# Tuning an antibody Fv against a Pseudomonas Crp-type domain

The target was an HTH crp-type domain-containing protein from Pseudomonas sp. FW305-BF6.

Target sequence: METRVLTMLRQLATAYGTETKKGVTITIPFTHQELAYVIGSSRVSVSYVMNDLCEKGIIEKQKGRYTILRSS

Starting Fv, numbered sequentially along each chain: VH: EVQLVESGGGLVQPKGSLKLSCAASGFTFSDFSMNWVRQAPGKGLEWVARIKRKSVNYATYYADSVKDRFTISRDDSQSMLYLQMNNLKTEDTAMYYCVRTRLLSSGASADEQREYWGQGTLVTVSA VL: DIQMTQSTSSLSASLGDRVTISCRASQDVNYILNWYQQKPDGTVKVLIYYAKELASGVPSRFSGSGSGTDYSLTISNLEQEDIATYFCQQRDDYPWTFGGGTKLEIK

The predicted pose of the binder on its target:
């Protein structure tokens, strides 16, 4: 599941991403329900994966936008 | 036992500066992300700032009300968390709490998966 | 910024009662919501992570529920030690924000 979420986020970053000092910010809004629909999973499961990715330092959410963080 | 002990509070005039400290013990400090949370007298809780652990490049985040005036920092070798507060305003008057956020990695102990709060240190900004 | 609203600022209840404290977010917080207890002496501890996960050492009479923008903390079989102020906090989006608190008193 995490791999599918990351793949989707990277596709969104390729299509709608803007480079920043921290990484690539996805410039469009999207909901966890929309991700869940595409992945074939529940919104609750997607929300836990997204938060886990935040805590791992792979992504961050700030002011309503997600950034895929540049690795160290 | 996990302990978080804040210090450095006191009385300061507007536009002044103050540096808060939080001494951490009873856990591997460098493995945890840390926060400051404040509470103005008779008011609710307000998250102030966060600094993440070394493995995620010590990333920092601030509430808008303190951005560009406050700087969160840490010294992992001394197990210390800091909050440098500059250009203080009367609305910064509050009890300031040191907070350790839980560690969610597999293999983390029950204690490591728990959030801990310190007792707080009082900052009064008054003309 | 996500505004968190606890519409009830204070509650009064009897020992043994069941109470429910509400928290509403200005937008979907995706279950990433904690509940906190602040005792009268000022000490704060977490009760609930992720809307529903009971923190270690917290009595099972505490429970969390909700999704989207609407969340609740329920305390069953109230005990004297439950005299406290209860806060929700969202952690979905920086800046992290708390509700205004609900003070619980026992008659």
């Amino acid at each position: 599941m995490e791999t599918r979420v990351l793949t989707m986020l990277r596709q969104l970053a390729t299509a709608y991403g803007t480079e920043t000092k921290k990484g690539v910010t996805i410039t469009i809004p999207f909901t966890h329900q929309e991700l869940a629909y595409v992945i074939g999973s529940s919104r609750v499961s997607v929300s836990y994966v997204m938060n886990d990715l935040c805590e791992k330092g792979i992504i961050e959410k700030q002011k309503g936008r997600y950034t895929i963080l540049r690795s160290s | 036992e996990v302990q978080l002990v804040e210090s450095g509070g006191g009385l300061v005039q507007p536009k002044g500066s103050l540096k808060l400290s939080c001494a951490a013990s009873g856990f591997t400090f460098s493995d945890f992300s840390m926060n400051w949370v404040r509470q103005a007298p008779g008011k609710g809780l307000e998250w102030v700032a966060r600094i993440k652990r070394k493995s995620v490049n010590y990333a920092t985040y601030y509430a808008d009300s303190v951005k560009d005036r406050f700087t969160i920092s840490r010294d992992d070798s001394q197990s210390m968390l800091y909050l440098q507060m500059n250009n203080l305003k009367t609305e910064d008057t509050a009890m300031y709490y040191c907070v350790r956020t839980r560690l969610l990695s597999s293999g983390a102990s029950a204690d490591e998966q728990r959030e801990y709060w310190g007792q707080g240190t009082l900052v009064t900004v008054s003309a | 910024d996500i505004q968190m609203t606890q519409s009830t600022s204070s509650l009064s209840a009897s020992l043994g009662d069941r109470v429910t404290i509400s928290c509403r977010a200005s937008q979907d917080v995706n279950y990433i919501l904690n509940w906190y207890q602040q005792k009268p002496d000022g000490t704060v501890k977490v009760l609930i992570y992720y809307a529903k996960e009971l923190a270690s050492g917290v009595p099972s009479r505490f429970s969390g529920s909700g999704s989207g923008t609407d969340y609740s903390l329920t305390i069953s079989n109230l005990e004297q030690e439950d005299i406290a102020t209860y806060f929700c906090q969202q952690r979905d989006d920086y800046p992290w924000t708390f509700g205004g608190g609900t003070k619980l008193e026992i008659k």

All structures and outcomes here were computed rather than measured, with each change judged by how a prediction model rated the interface.

## 1. Light-chain Asn30 to Gln and Tyr50 to His

Changing light-chain Asn30 to Gln and Tyr50 to His left predicted binding essentially unchanged. In CDR-L1, Gln30 kept the packing and hydrogen bond with the target's His32 and added bonds to that residue's backbone and to Ser47. In CDR-L2, His50 lay against target Ser47 and Tyr48 but gave up the tyrosine's contacts with Asn51. Two salt bridges to target Lys63 also disappeared, so gains and losses may have cancelled. The starting design remained the template.

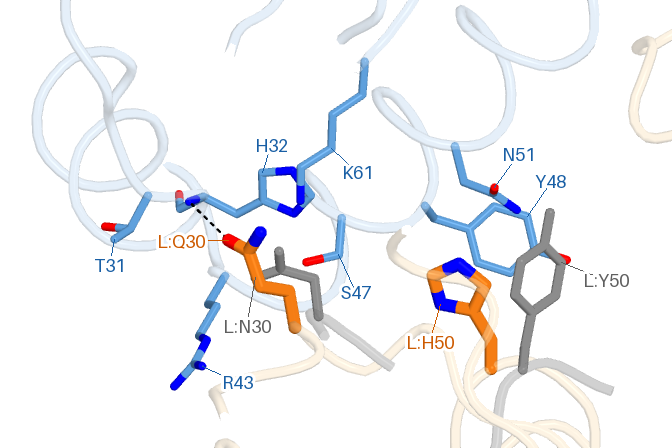
Light-chain Asn30 to Gln and Tyr50 to His near target His32, Ser47, Tyr48 and Asn51, with old side chains gray, new ones orange and target residues blue. Dashes in these pictures mark polar contacts in a single prediction; some don't hold up in repeat predictions, and the text doesn't count them.

## 2. Light-chain Asp93 to Gln

With light-chain Asp93 changed to Gln, the mutant underperformed in silico. This CDR-L3 aspartate had nestled against target Lys61, Gln62 and Lys63, hydrogen bonding to the backbone of Gln62, Lys63 and Gly64. The mutant could not be placed reliably, but a longer, neutral side chain plausibly fits this lysine-flanked turn less well.

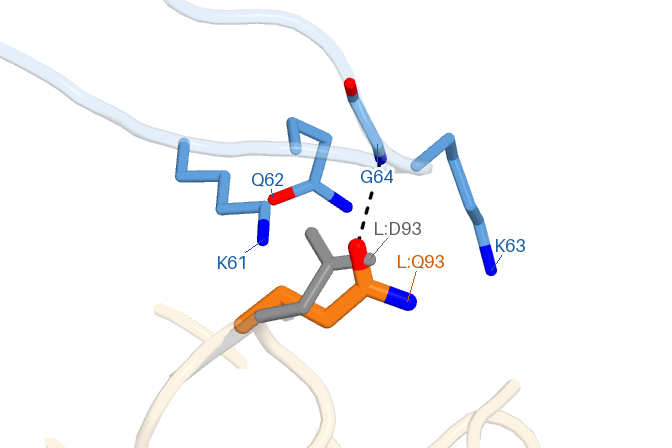
Light-chain Asp93 to Gln beside target Lys61, Gln62, Lys63 and Gly64.

## 3. Light-chain Asn30 to Arg

Light-chain Asn30 to Arg reduced predicted binding. The small amide had rested on target His32 and hydrogen bonded to it, whereas the arginine mutant had no dependable pose. A long cation may be awkward so close to the target's Arg43 and Lys61.

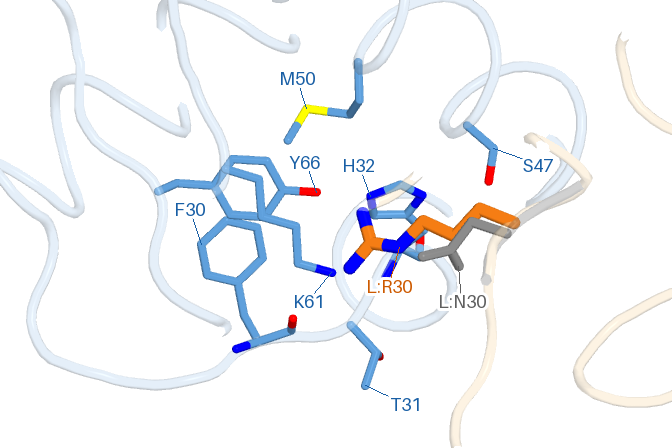
Light-chain Asn30 to Arg, overlaid on the template's pose, with target His32, Ser47 and Lys61.

## 4. Light-chain Asp92 to Val

The modelled interface deteriorated when light-chain Asp92 became Val. The aspartate, in CDR-L3, had formed a salt bridge with target Lys61. The new binding geometry was uncertain, but valine offers the lysine neither a countercharge nor a hydrogen bond, which probably explains the decline.

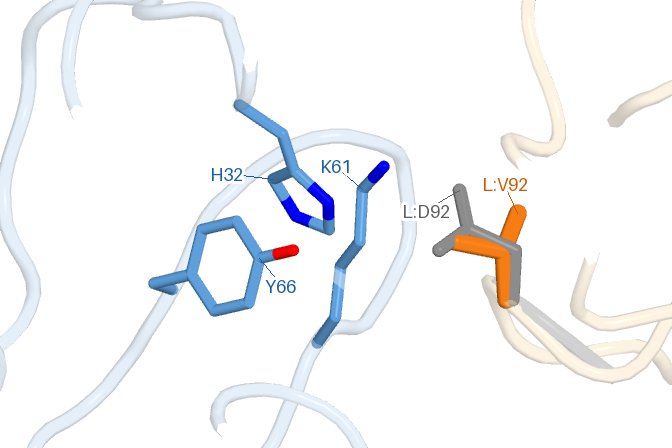
Light-chain Asp92 to Val, overlaid on the template's pose, with target His32, Lys61 and Tyr66.

## 5. Heavy-chain Leu104 to Phe and light-chain Asn30 to Leu

Pairing heavy-chain Leu104 to Phe with light-chain Asn30 to Leu lowered predicted binding. Leu104, in CDR-H3, had leaned on target Glu55, where a rigid ring might be harder to accommodate. Leu30 lacked the amide that had bonded to target His32. The model found no convincing arrangement, and either change could have been responsible.

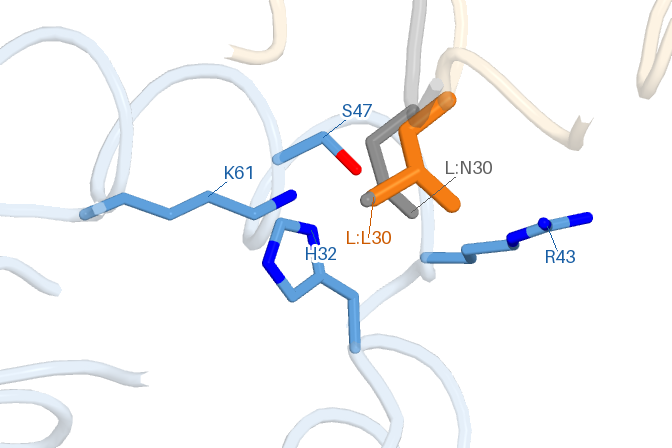
Light-chain Asn30 to Leu near target His32, Arg43, Ser47 and Lys61.

## 6. Light-chain Tyr50 to Thr

With light-chain Tyr50 changed to Thr, the mutant outperformed the template in silico. The tyrosine had packed against target Tyr48 and Asn51 and hydrogen bonded to the latter. Thr50 instead bonded to Tyr48 through its own backbone, while light-chain Tyr31 gained contact with target Ser47. Removing the ring may have let the light chain settle more comfortably on this helix. This mutant became the template.

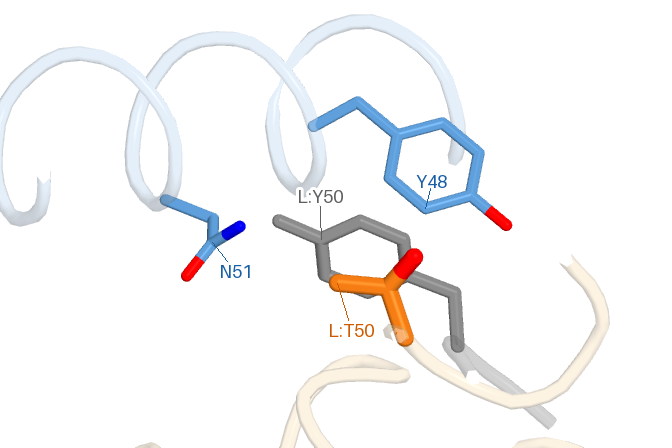
Light-chain Tyr50 to Thr facing target Tyr48 and Asn51.

## 7. Heavy-chain Val56 to Ala

Heavy-chain Val56 to Ala weakened predicted binding. The CDR-H2 valine had sat against target Gly57, which alanine only grazed. Glycine has no side chain to reach across the gap, so trimming its partner probably cost a small patch of packing in this template.

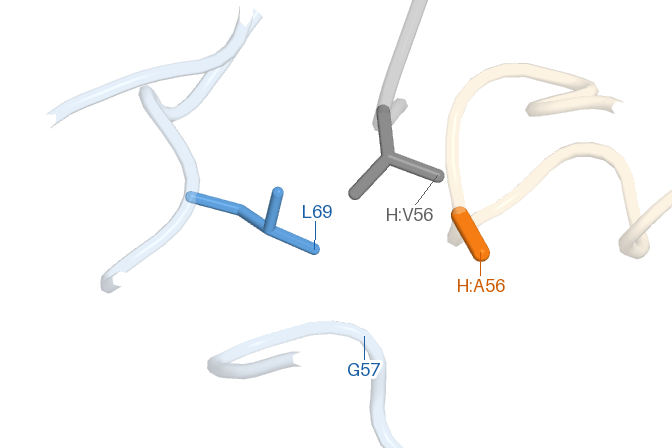
Heavy-chain Val56 to Ala near target Gly57 and Leu69.

## 8. Light-chain Asp28 to His

Predicted binding fell sharply when light-chain Asp28 became His. This CDR-L1 aspartate had made a salt bridge with target Arg43, and without it no trustworthy pose emerged. A mostly neutral imidazole is probably a poor substitute for a carboxylate opposite arginine.

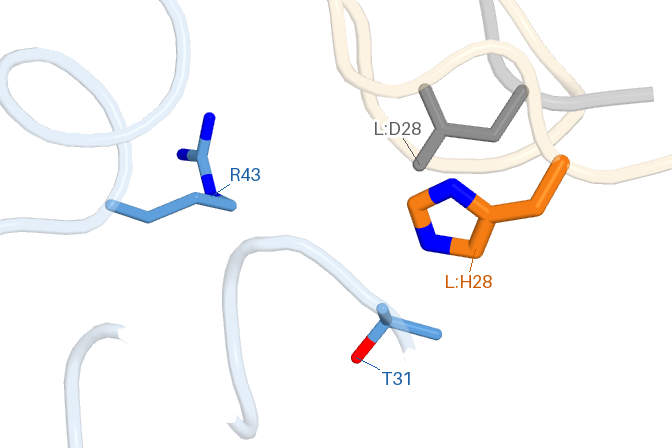
Light-chain Asp28 to His beside target Thr31 and Arg43.

## 9. Light-chain Ile32 to Pro

The light-chain Ile32 to Pro mutant underperformed in silico. Both side chains touched target Asn51, and the backbone of light-chain Asn30 even gained a bond to it. Farther away, heavy-chain Asn57 lost its packing with target Ser72, as did light-chain Pro95 with Lys63. The local contacts do not explain the result, though proline may have reshaped CDR-L1 and shifted the fit.

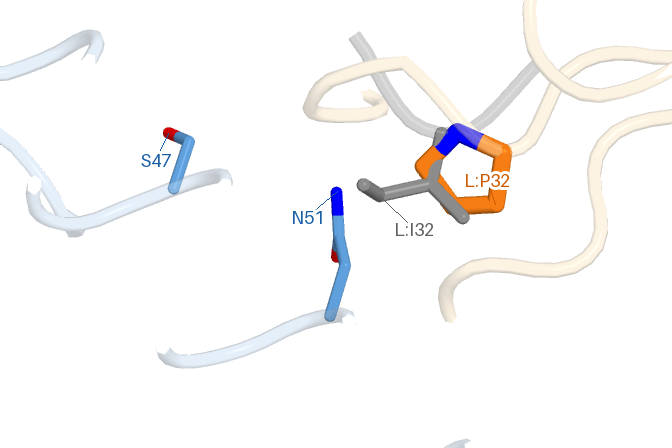
Light-chain Ile32 to Pro next to target Ser47 and Asn51.

## 10. Light-chain Tyr31 to Ile and Asp93 to Asn

Together, light-chain Tyr31 to Ile and Asp93 to Asn greatly reduced predicted binding. Tyr31, in CDR-L1, had covered target Val44 and Ser47, while isoleucine touched Ser47 and Tyr48 instead. Asn93 kept the bonds to the backbone of target Lys63 and Gly64, but lost the one to Gln62 and the packing with Lys63. Either the missing ring or the missing charge could have mattered.

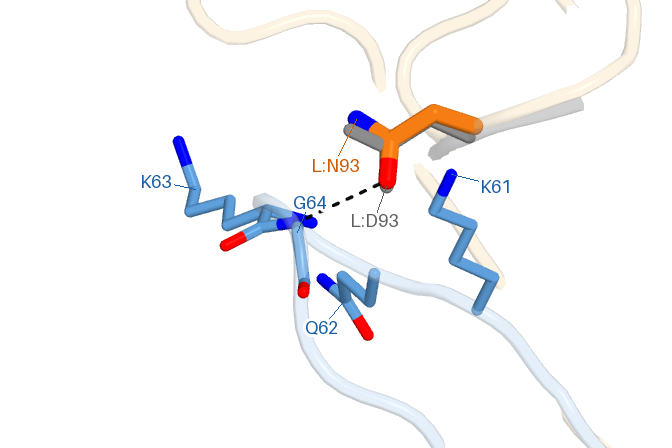
Light-chain Asp93 to Asn alongside target Lys61 through Gly64.

## 11. Light-chain Asp28 to Leu and Tyr31 to Ala

The modelled interface deteriorated badly with light-chain Asp28 to Leu and Tyr31 to Ala. Leucine could not replace the salt bridge to target Arg43, and alanine had little surface to offer Val44 and Ser47. Two holds on the same helix were probably lost at once, but the pose was unresolved and their shares could not be separated.

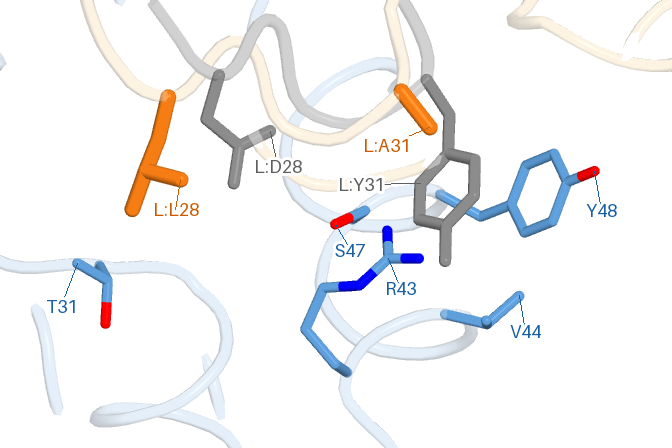
Light-chain Asp28 to Leu and Tyr31 to Ala near target Arg43, Val44 and Ser47.

## 12. Light-chain Asp93 to Trp

Changing light-chain Asp93 to Trp caused a large drop in predicted binding. The model could not dock the mutant with confidence. An indole is bulky and uncharged, and it probably could not reproduce the aspartate's close hydrogen bonds to the target backbone from Gln62 to Gly64.

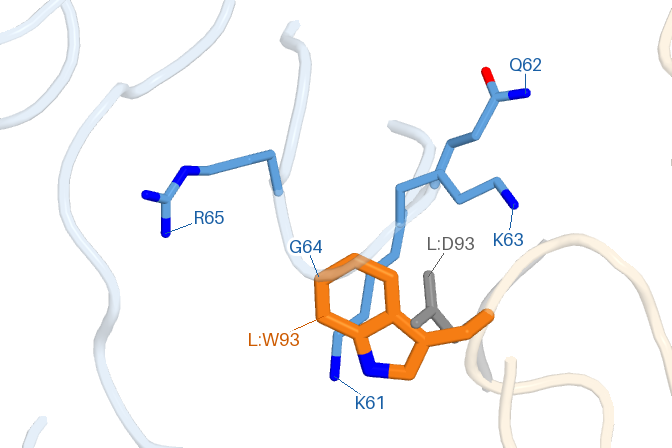
Light-chain Asp93 to Trp, overlaid on the template's pose, with target Lys61 through Arg65.

## 13. Light-chain Asp28 to Gln

Light-chain Asp28 to Gln underperformed by a wide margin in silico. Glutamine can hydrogen bond, but it cannot form the aspartate's salt bridge with target Arg43, and the mutant's placement was unreliable. Taken with the histidine result, this suggested that the site needs negative charge and that polarity is not enough.

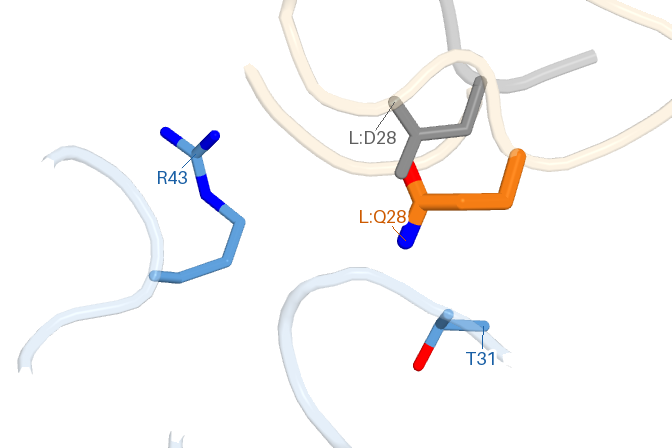
Light-chain Asp28 to Gln beside target Thr31 and Arg43.

## 14. Heavy-chain Lys52 to Met

Predicted binding improved greatly when heavy-chain Lys52 became Met. The CDR-H2 lysine had only brushed target Cys54, Ile59 and Leu69, and methionine was similarly distant from Cys54, Glu55 and Gly57. Elsewhere, heavy-chain Asn57 gained a hydrogen bond to the backbone of target Arg70, and the backbone of heavy-chain Thr60 gained one to target Lys22.

Such faint direct contacts hardly explain the size of the gain. Removing a charge beside a largely nonpolar patch may have helped the loop to seat. The mutant became the new template.

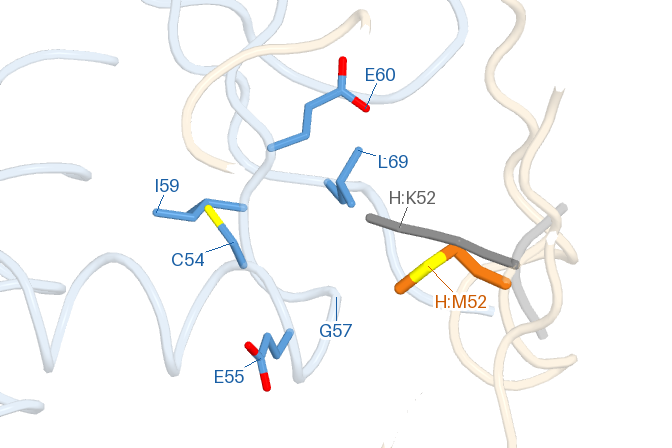
Heavy-chain Lys52 to Met near target Cys54, Glu55, Gly57, Ile59 and Leu69.

## 15. Heavy-chain Val56 to Ala and light-chain Lys52 to Arg

Combining heavy-chain Val56 to Ala with light-chain Lys52 to Arg improved the modelled interface. Ala56 traded the valine's packing on target Gly57 for glancing contact with Lys56 and Gly57. In CDR-L2, the lysine had found no steady partner, whereas Arg52 hydrogen bonded to target Tyr48. Heavy-chain Arg50 picked up a salt bridge with target Glu55, although heavy-chain residues 53 to 55 lost bonds to target Lys56 and Ser72.

Alanine alone had been unfavorable earlier, which points toward the farther-reaching arginine. However, the template had since changed and arginine was never tried alone, so the credit was uncertain. Both changes were carried forward.

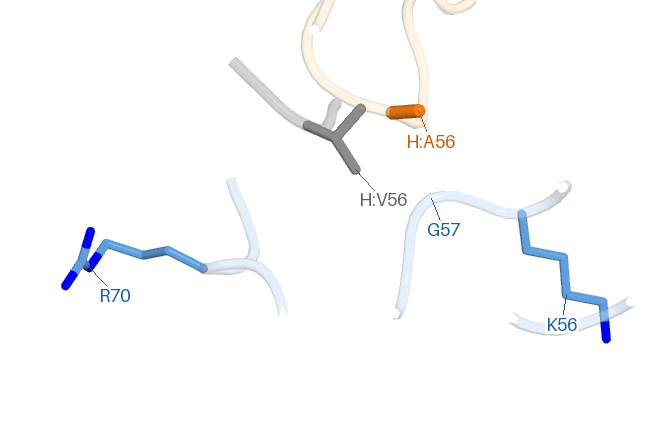
Heavy-chain Val56 to Ala near target Lys56, Gly57 and Arg70.

## 16. Light-chain Asn30 to Asp

Light-chain Asn30 to Asp strongly reduced predicted binding. In this template, the asparagine packed against target His32 and hydrogen bonded to Arg43. An acid might seem a natural partner for that arginine, yet no well-defined pose resulted. Perhaps the amide's hydrogen bond donor was needed, or another charge near light-chain Asp28 and Asp92 was too much.

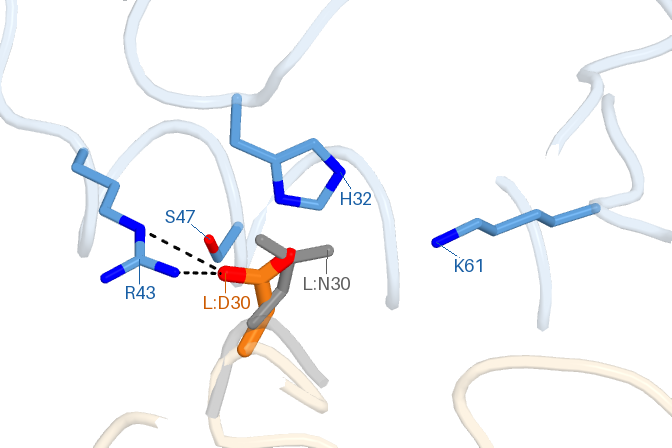
Light-chain Asn30 to Asp among target His32, Arg43, Ser47 and Lys61.

## 17. Light-chain Asp93 to Tyr

With light-chain Asp93 changed to Tyr, the modelled interface deteriorated severely. Tyrosine packed against target Lys61 and hydrogen bonded to it, but made none of the aspartate's bonds to the target backbone. Target Lys63 also lost its salt bridges to heavy-chain Asp64 and light-chain Asp1, and light-chain Tyr31 slipped off target Ser47. The ring appeared to disturb the whole arrangement around this turn.

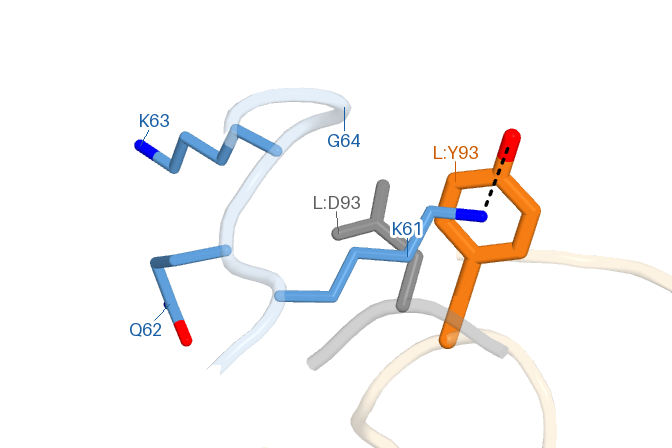
Light-chain Asp93 to Tyr beside target Lys61, Gln62, Lys63 and Gly64.

## What this target wants from a binder

The best design was mutant 15, carrying heavy-chain Lys52 to Met and Val56 to Ala, plus light-chain Tyr50 to Thr and Lys52 to Arg. It far outperformed the starting Fv in silico and had a confidently predicted interface.

Final Fv: VH: EVQLVESGGGLVQPKGSLKLSCAASGFTFSDFSMNWVRQAPGKGLEWVARIMRKSANYATYYADSVKDRFTISRDDSQSMLYLQMNNLKTEDTAMYYCVRTRLLSSGASADEQREYWGQGTLVTVSA VL: DIQMTQSTSSLSASLGDRVTISCRASQDVNYILNWYQQKPDGTVKVLIYTARELASGVPSRFSGSGSGTDYSLTISNLEQEDIATYFCQQRDDYPWTFGGGTKLEIK

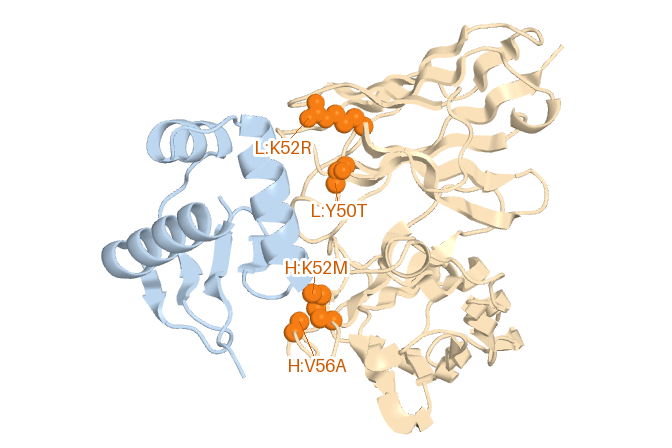
The final complex, with the target pale blue, the binder pale orange and side chains that differ from the start as orange spheres.

The predictions favor light-chain acids facing the target's basic residues: Asp28 for Arg43, Asp92 for Lys61, and a compact Asp93 for the backbone from Gln62 to Gly64. Light-chain Asp1 and heavy-chain Asp64 support this by pairing with target Lys63, though neither was varied.

Along the target helix bearing Val44, Tyr48 and Asn51, the models favor keeping light-chain Tyr31 and Ile32, with a small Thr50 and probably Arg52 beside target Tyr48. Light-chain position 30 appears to need a neutral amide. On the heavy chain, the predictions prefer uncharged Met to Lys at position 52, and the final model retains Arg50 and Leu104 against target Glu55. Heavy-chain Ala56 was favorable only as part of a combination.

The predictions argue against neutralizing light-chain Asp28, Asp92 or Asp93, and particularly against an aromatic ring at 93. They also disfavor either charge at light-chain position 30 and proline at light-chain position 32.